Reshaping a minibinder against a GyrI-like domain

A tryptophan on one of the target's helices, set among small aliphatic side chains and close to a β-strand, marked the site addressed in this design. The target was a GyrI-like domain-containing protein from Ktedonobacter, possibly a single domain of it, and the binder was a 90-residue miniprotein. Nothing was measured experimentally: all structures and binding effects were computational predictions.

Target sequence: MSPTLGRVFSQLQGYIQQQGASWQIPGMTLFSNREHVLEEISISACLTFGGSLDDGFLKDGEAVKVVELPGTERMVSVIHHGSFSMLHLAYNALLKWIENNGYTIAGPNRELNLAYDPNGDEAQYVTEIQFPVEKQETQSFERKEESEKHV

Starting binder: MAALFNLTAEQEDRIFSSRFPRELPRLRRLSRSERRYALIQAARGEPLADLGYRILSIEADGDRARIRIRHGDRVVTYEVVLRRGPYPPR

In silico complex, binder last:
């Protein structure tokens, strides 16, 4: 995990605790395009939490937003064991399957750190990669998904 | 909802020219799925991964597939799972 992303997760944990809520593992990283600039990539550090939480700002000025991620009818996933340096193997397996089976990516993908210890052996890391998907447009299919709820 | 991976090849090349300028000819020769992972690496500020792997087999069984990949002297097996219905549940 990059030092910058680790710092954001730490600050977010503190922000949640300061407001009397309790953050939950696993941490999740969300990858998307920016809303009005398709060529800009956005990375969000996400934590779920119990209790009540307001929008605000971290100590370094980064925005904190309480959001609900949209629900999806289909999710494709894979579990990767071991070092993050080998994540490309898991991603290529998953993305190749999506392409070969006539699906398109329907929303932001997620990386969930199911087992992670920055002071531990990276061979013990477990990462889940998730892509919401839908069937490709060349087939006459419905494209809509139901939205989801969140904290 | 915007999806990182629904870009045209030209849009992808604009990101790559900014983040991996020395690698652009190589990136143009990659498969679609390989280019999509390179977008993740660009987002994380990482160098391009070693792409010396080969998919050995894909064994599909309904909503699951086992994909065997050789990287160097190792073979890794991934189980890709498609989940149907609301996710996360409503």
């Amino acid at each position: 995990m990059s030092p910058t992303l680790g710092r954001v997760f730490s600050q977010l944990q503190g922000y949640i605790q300061q407001q009397g809520a309790s953050w939950q593992i696993p941490g999740m990283t969300l990858f998307s395009n920016r809303e009005h600039v398709l060529e800009e990539i956005s990375i969000s550090a996400c934590l779920t939490f119990g209790g009540s939480l307001d929008d605000g700002f971290l100590k370094d000025g980064e925005a904190v937003k309480v959001v609900e991620l949209p629900g999806t009818e289909r999710m494709v996933s894979v579990i990767h064991h071991g070092s993050f340096s080998m994540l490309h193997l898991a991603y290529n397996a998953l993305l190749k399957w999506i392409e070969n089976n006539g699906y398109t990516i329907a929303g932001p993908n997620r990386e969930l750190n199911l087992a992670y210890d920055p002071n531990g052996d990276e061979a013990q890391y477990v990462t889940e990669i998730q892509f919401p998907v839908e069937k490709q447009e060349t087939q006459s299919f419905e494209r809509k998904e139901e939205s989801e709820k969140h904290v | 909802m915007a999806a990182l991976f629904n870009l045209t090849a030209e849009q992808e090349d604009r990101i790559f020219s900014s983040r991996f300028p020395r690698e652009l000819p190589r990136l143009r020769r990659l498969s679609r799925s390989e280019r999509r992972y390179a977008l993740i690496q660009a987002a994380r500020g990482e160098p391009l991964a070693d792409l010396g792997y080969r998919i050995l087999s894909i064994e599909a069984d309904g909503d699951r597939a086992r994909i065997r990949i050789r990287h160097g002297d190792r073979v890794v097996t991934y189980e890709v799972v498609l989940r149907r219905g609301p996710y996360p549940p409503r």

The binder's third strand paired with the target's backbone and covered target Trp97, while its third helix lay against target Phe31 and Tyr91. Each step changed the parent sequence, meaning the best binder so far, and was compared with it.

Step 1 introduced p.Tyr53Leu + p.Gly85Asp. Tyr53 had rested on target Leu89 and Asn92, hydrogen bonding to the latter, and Gly85 had made a backbone hydrogen bond with target Glu73. The variant was predicted to lose affinity and was discarded. Leu53 kept the packing and Asp85 touched target Thr72, but both hydrogen bonds disappeared, as did the backbone bond from binder Tyr87 to Thr72. Removing the hydroxyl or restricting the flexible glycine could each have been responsible.

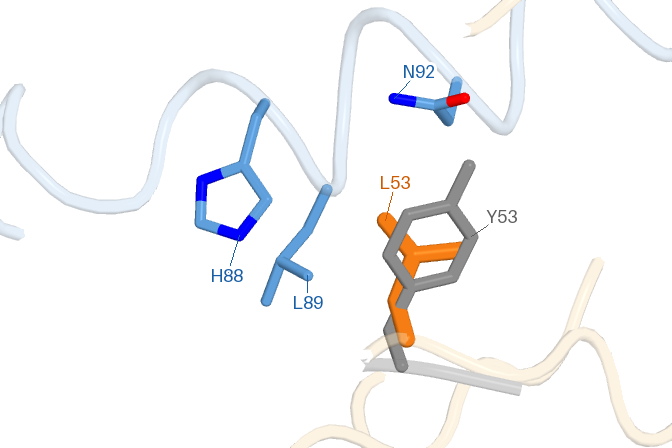
The p.Tyr53Leu change near target His88, Leu89 and Asn92, with the old side chain gray, the new one orange and target residues blue. Each close-up shows one of several predicted models, with close polar atoms joined by dashes; the discussion ignores those that don't recur across predictions.

Step 2 combined p.Ile67Thr + p.Tyr78Leu. Ile67 had touched target Ala93, while Tyr78 had lain among target Val78, Leu89, Ala90 and Ala93, hydrogen bonding to His80 and the Ala90 backbone. In the model, the variant performed on par with the parent sequence. Thr67 still met Ala93, and Leu78 kept the aliphatic contacts without the hydrogen bonds, suggesting that packing mattered more here.

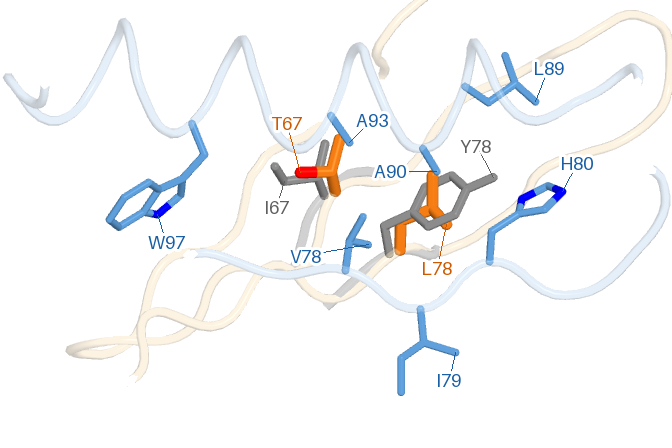
The p.Ile67Thr + p.Tyr78Leu changes beside target Val78, His80, Leu89 and Ala93.

In step 3, p.Arg44Trp replaced an arginine that lay on target Phe31 and formed a salt bridge with Glu111. The predicted effect was that binding became neither stronger nor weaker. Trp44 spread across target Leu5, Thr29, Phe31 and Ile43, so added packing may have offset the lost charge pair.

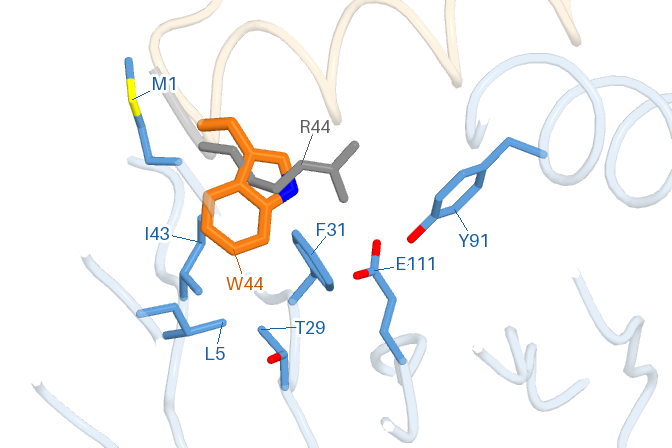
The p.Arg44Trp change among target Leu5, Phe31, Ile43 and Glu111.

Step 4 altered the same salt-bridging arginine in p.Arg44Lys + p.Pro88Gly, along with a proline that grazed target Pro70 and Gly71. The variant was expected to keep the affinity of the parent sequence. Lys44, also long and positive, preserved the Phe31 contact and the Glu111 bridge, while Gly88 stayed peripheral.

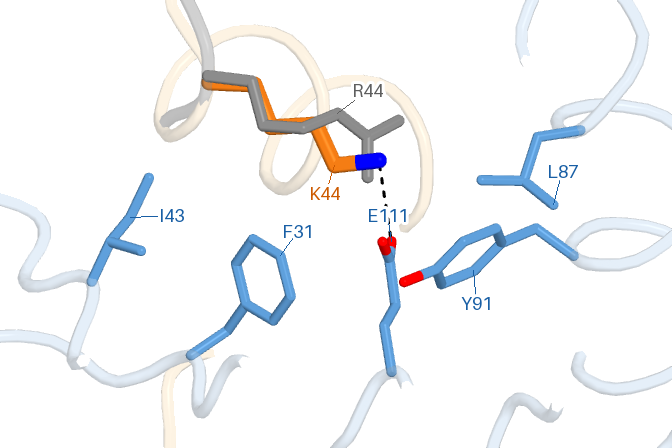
The p.Arg44Lys change near target Phe31 and Glu111.

Step 5 tested p.Arg14Trp + p.Arg90Gly. Arg14 had paired with target Glu39, whereas Arg90 had no stable partner. Computed binding was level with that of the parent sequence. Trp14 leaned on Glu39, Gly90 brushed target Thr48, and binder Leu4 lost its backbone hydrogen bond to target Asn33. The salt bridge apparently contributed little, as is common when water competes for the charges.

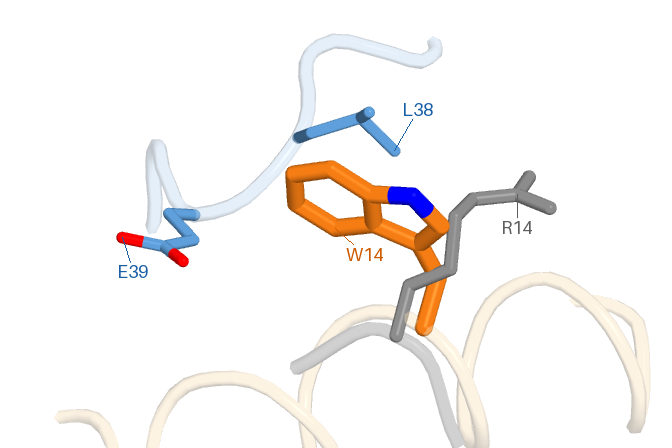
The p.Arg14Trp change beside target Leu38 and Glu39.

In step 6, p.Ala49Ser changed a loop residue lying against target His88. Predicted binding neither strengthened nor weakened. Serine, similarly small, kept the contact, and its hydroxyl found no hydrogen bond to the target.

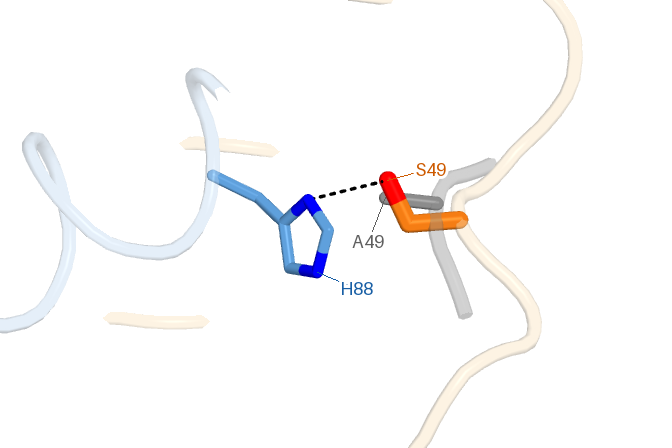
The p.Ala49Ser change next to target His88.

Step 7, p.Arg14Phe + p.Asp50Ser, replaced the partner of target Glu39 and an aspartate with a backbone hydrogen bond to target His88. The variant was predicted to retain its affinity. Phe14 rested on Glu39, Ser50 only skimmed His88, and binder Leu4 again lost its hydrogen bond, while binder Leu82 reached target Val76. Position 14 once more seemed not to need a charge.

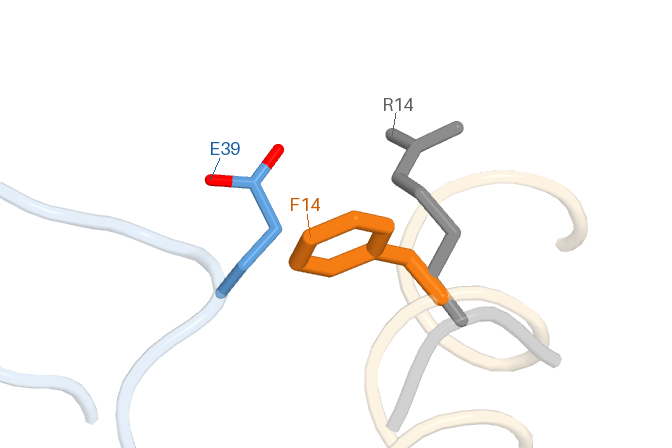
The p.Arg14Phe change beside target Glu39.

Step 8 joined p.Ile15His + p.Leu82Phe. Ile15 had contacted target Glu39 and Ile41, and Leu82 had covered target Arg74 and Trp97. The modelled variant performed much like the parent sequence. His15 left Ile41, touching Glu40 and hydrogen bonding to the Glu39 backbone, while Phe82 extended to target Val76 and Tyr103. Hydrophobic contact gained at one site may have balanced its loss at the other.

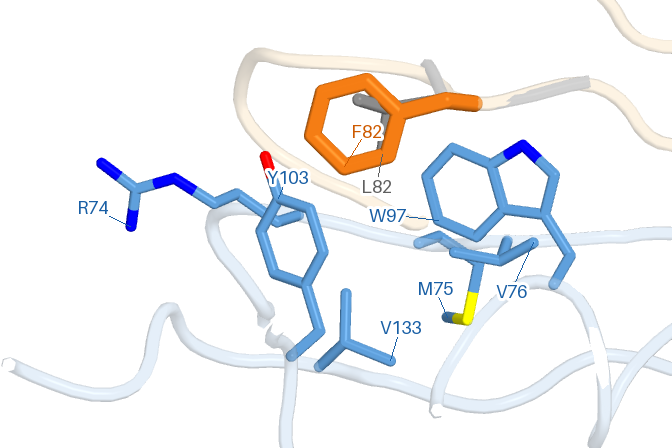
The p.Leu82Phe change among target Arg74, Val76, Trp97 and Tyr103.

In step 9, p.Pro88Gln replaced the proline at the fringe of target Pro70 and Gly71. No change in binding strength was predicted. Gln88 merely grazed target Glu68; like glycine before it, it probably lay too far out to matter.

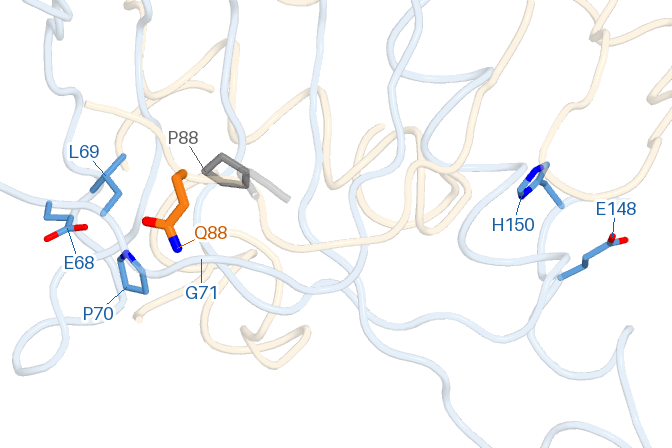
The p.Pro88Gln change near target Glu68, Pro70 and Gly71.

Step 10 made p.Leu51Phe, at a loop position with no lasting target contact. The variant was predicted to gain affinity and became the parent sequence. Phe51 settled against target His88, and binder Tyr37 reached target Leu87, although binder Ile69 and Val80 lost touch with target Ala93 and Leu94, respectively. A flat aromatic ring suits the face of a histidine, and this new contact plausibly explained the gain.

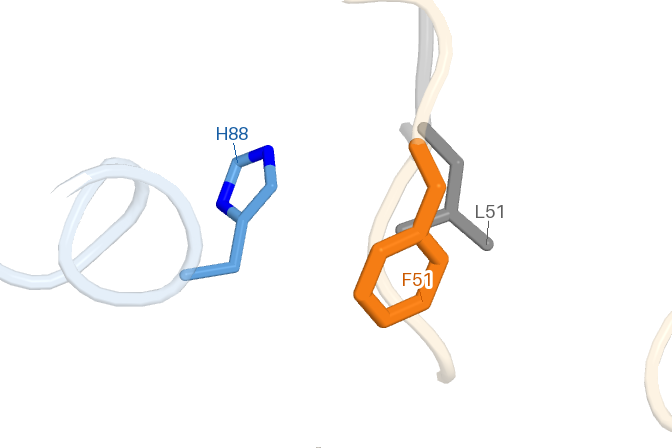
The p.Leu51Phe change beside target His88.

In step 11, p.Arg36Phe replaced a helical residue resting on target Leu95. Its computed performance matched that of the parent sequence. Phe36 additionally reached target Ile105, Asn109 and Phe131, but binder Phe5 moved from Ile105 and Phe131 toward target Ser32, Asn33 and Ile41. The new ring seemingly took over a hydrophobic patch that was already covered.

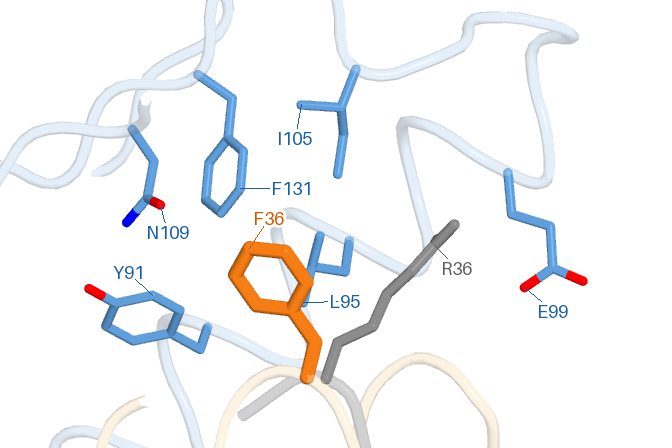
The p.Arg36Phe change among target Leu95, Ile105, Asn109 and Phe131.

Step 12, p.Arg90Glu, reversed the charge of the terminal residue, which in this parent sequence touched target Thr48. The likely effect on binding, as modelled, was neutral. Glu90 held no stable contact, suggesting that the one it gave up was dispensable.

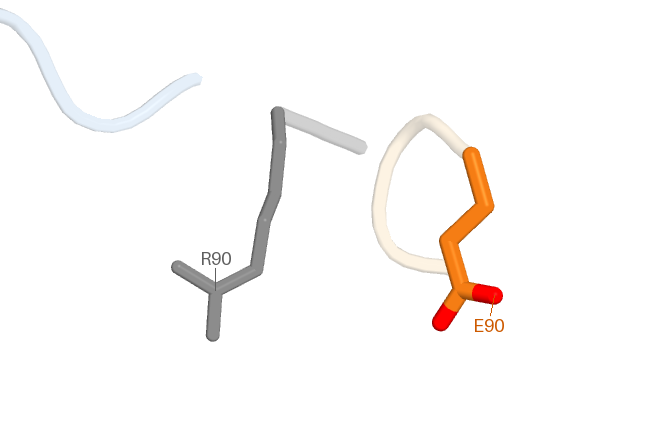
The p.Arg90Glu change, with the old binder laid onto the new pose and no target residue close enough to draw.

Step 13 introduced p.Ala2Pro + p.Ala3Ser. Ala2 had brushed target Ser32 and Asn33, and Ala3 had lain on target Gly107. The variant was expected to gain affinity and was carried forward, with Phe51, as the parent sequence. Pro2 nestled against target Asn33, Glu35 and Leu38, Ser3 stayed on Gly107, and binder Ala43 regained contact with target Phe31. Proline may have added packing while stiffening the terminus, but the two changes were never separated.

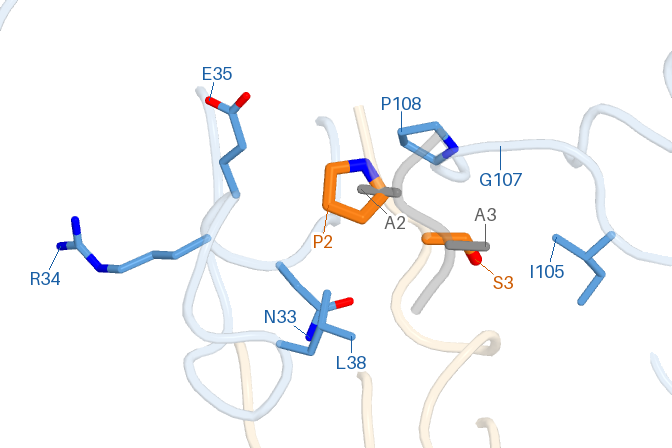
The p.Ala2Pro + p.Ala3Ser changes near target Asn33, Glu35, Leu38 and Gly107.

In step 14, p.Ile67Val shortened the side chain facing target Ala93. The variant performed on par with the parent sequence in the prediction. Val67 kept that contact, though binder Val80 slipped off target Val78. As with threonine, a smaller β-branched residue appeared sufficient.

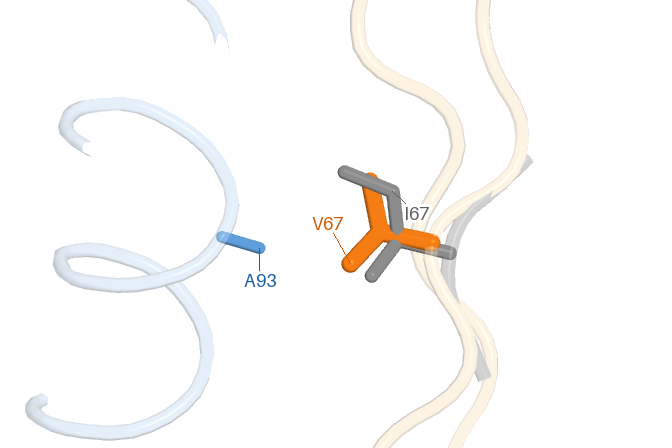
The p.Ile67Val change opposite target Ala93.

Step 15 paired p.Leu4Val + p.His71Arg. Leu4 had contacted target Phe31, Ser32 and Ile41, with a backbone hydrogen bond to Asn33, and His71 had lain on target Met86 and Leu89. Predicted binding became neither stronger nor weaker. Val4 touched only Asn33 and Ile41, without the bond, while Arg71 kept the histidine's partners. The binder's N-terminus also left target Gly107 and Pro108, and the contacts did not explain why these losses cost so little.

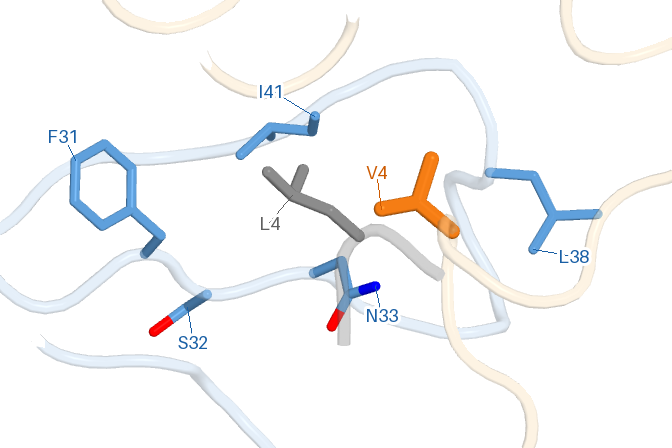
The p.Leu4Val change near target Phe31, Asn33 and Ile41.

Step 16 tested p.Ile40Val + p.Val80Leu. Ile40 had sat against target Phe31 and Tyr91, and Val80 against target Val78 and Trp97. The variant was predicted to keep the same affinity. Val40 held its partners and Leu80 added target Val76 and Leu94, but binder Leu82 lost Trp97, so packing was perhaps just redistributed.

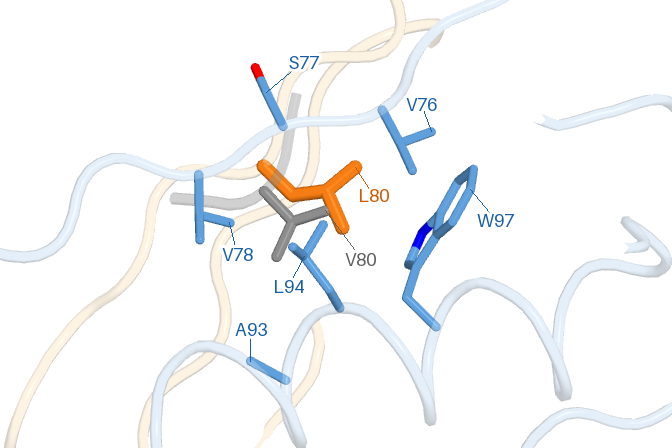
The p.Val80Leu change among target Val76, Val78, Leu94 and Trp97.

In step 17, p.Ser33Thr changed a serine that touched target Leu95 and hydrogen bonded to the Lys96 backbone. Modelled performance equalled that of the parent sequence. Thr33 lay on Leu95 and Lys96 and bonded to target Asn92 instead, apparently an even exchange.

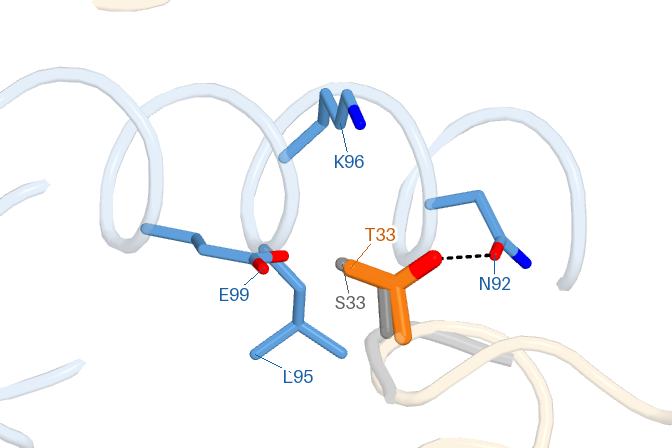
The p.Ser33Thr change near target Asn92, Leu95 and Lys96.

The best design overall came from step 13 and carried p.Ala2Pro + p.Ala3Ser + p.Leu51Phe. It was predicted to bind far better than the starting binder, with a confidently modelled interface.

Final binder: MPSLFNLTAEQEDRIFSSRFPRELPRLRRLSRSERRYALIQAARGEPLADFGYRILSIEADGDRARIRIRHGDRVVTYEVVLRRGPYPPR

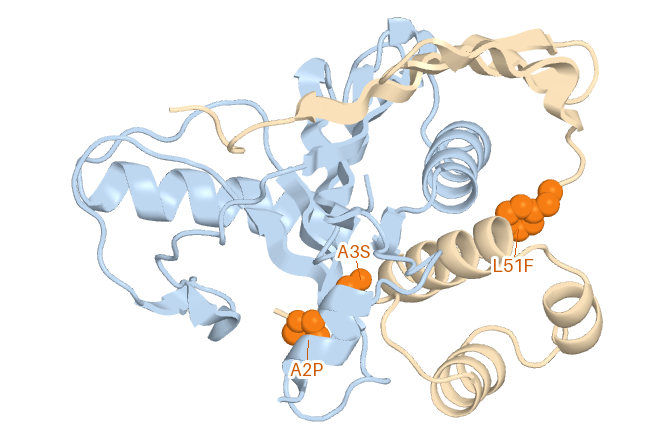
The final complex, with the target pale blue, the binder pale orange and the side chains that differ from the start as orange spheres.

For this target, the predictions favored an aromatic ring at binder position 51 against target His88, and proline with serine at positions 2 and 3 along the target's loops. These supplemented a largely hydrophobic interface: binder Phe5 on target Ile105 and Phe131, binder Tyr37 and Ile40 on target Tyr91, and nonpolar side chains at binder positions 78, 80 and 82 over the surface around target Val78 and Trp97. Backbone pairing from binder positions 81 to 87 extended the contact along the target's strand and adjoining loop.

The predictions argued for keeping binder Tyr53 and Gly85, since replacing them together with leucine and aspartate weakened computed binding. They gave no reward for extra bulk on patches already covered, as at binder positions 36 and 80. The salt bridges from binder positions 14 and 44 could be traded for aromatic packing, and positions 88 and 90 tolerated every side chain tried.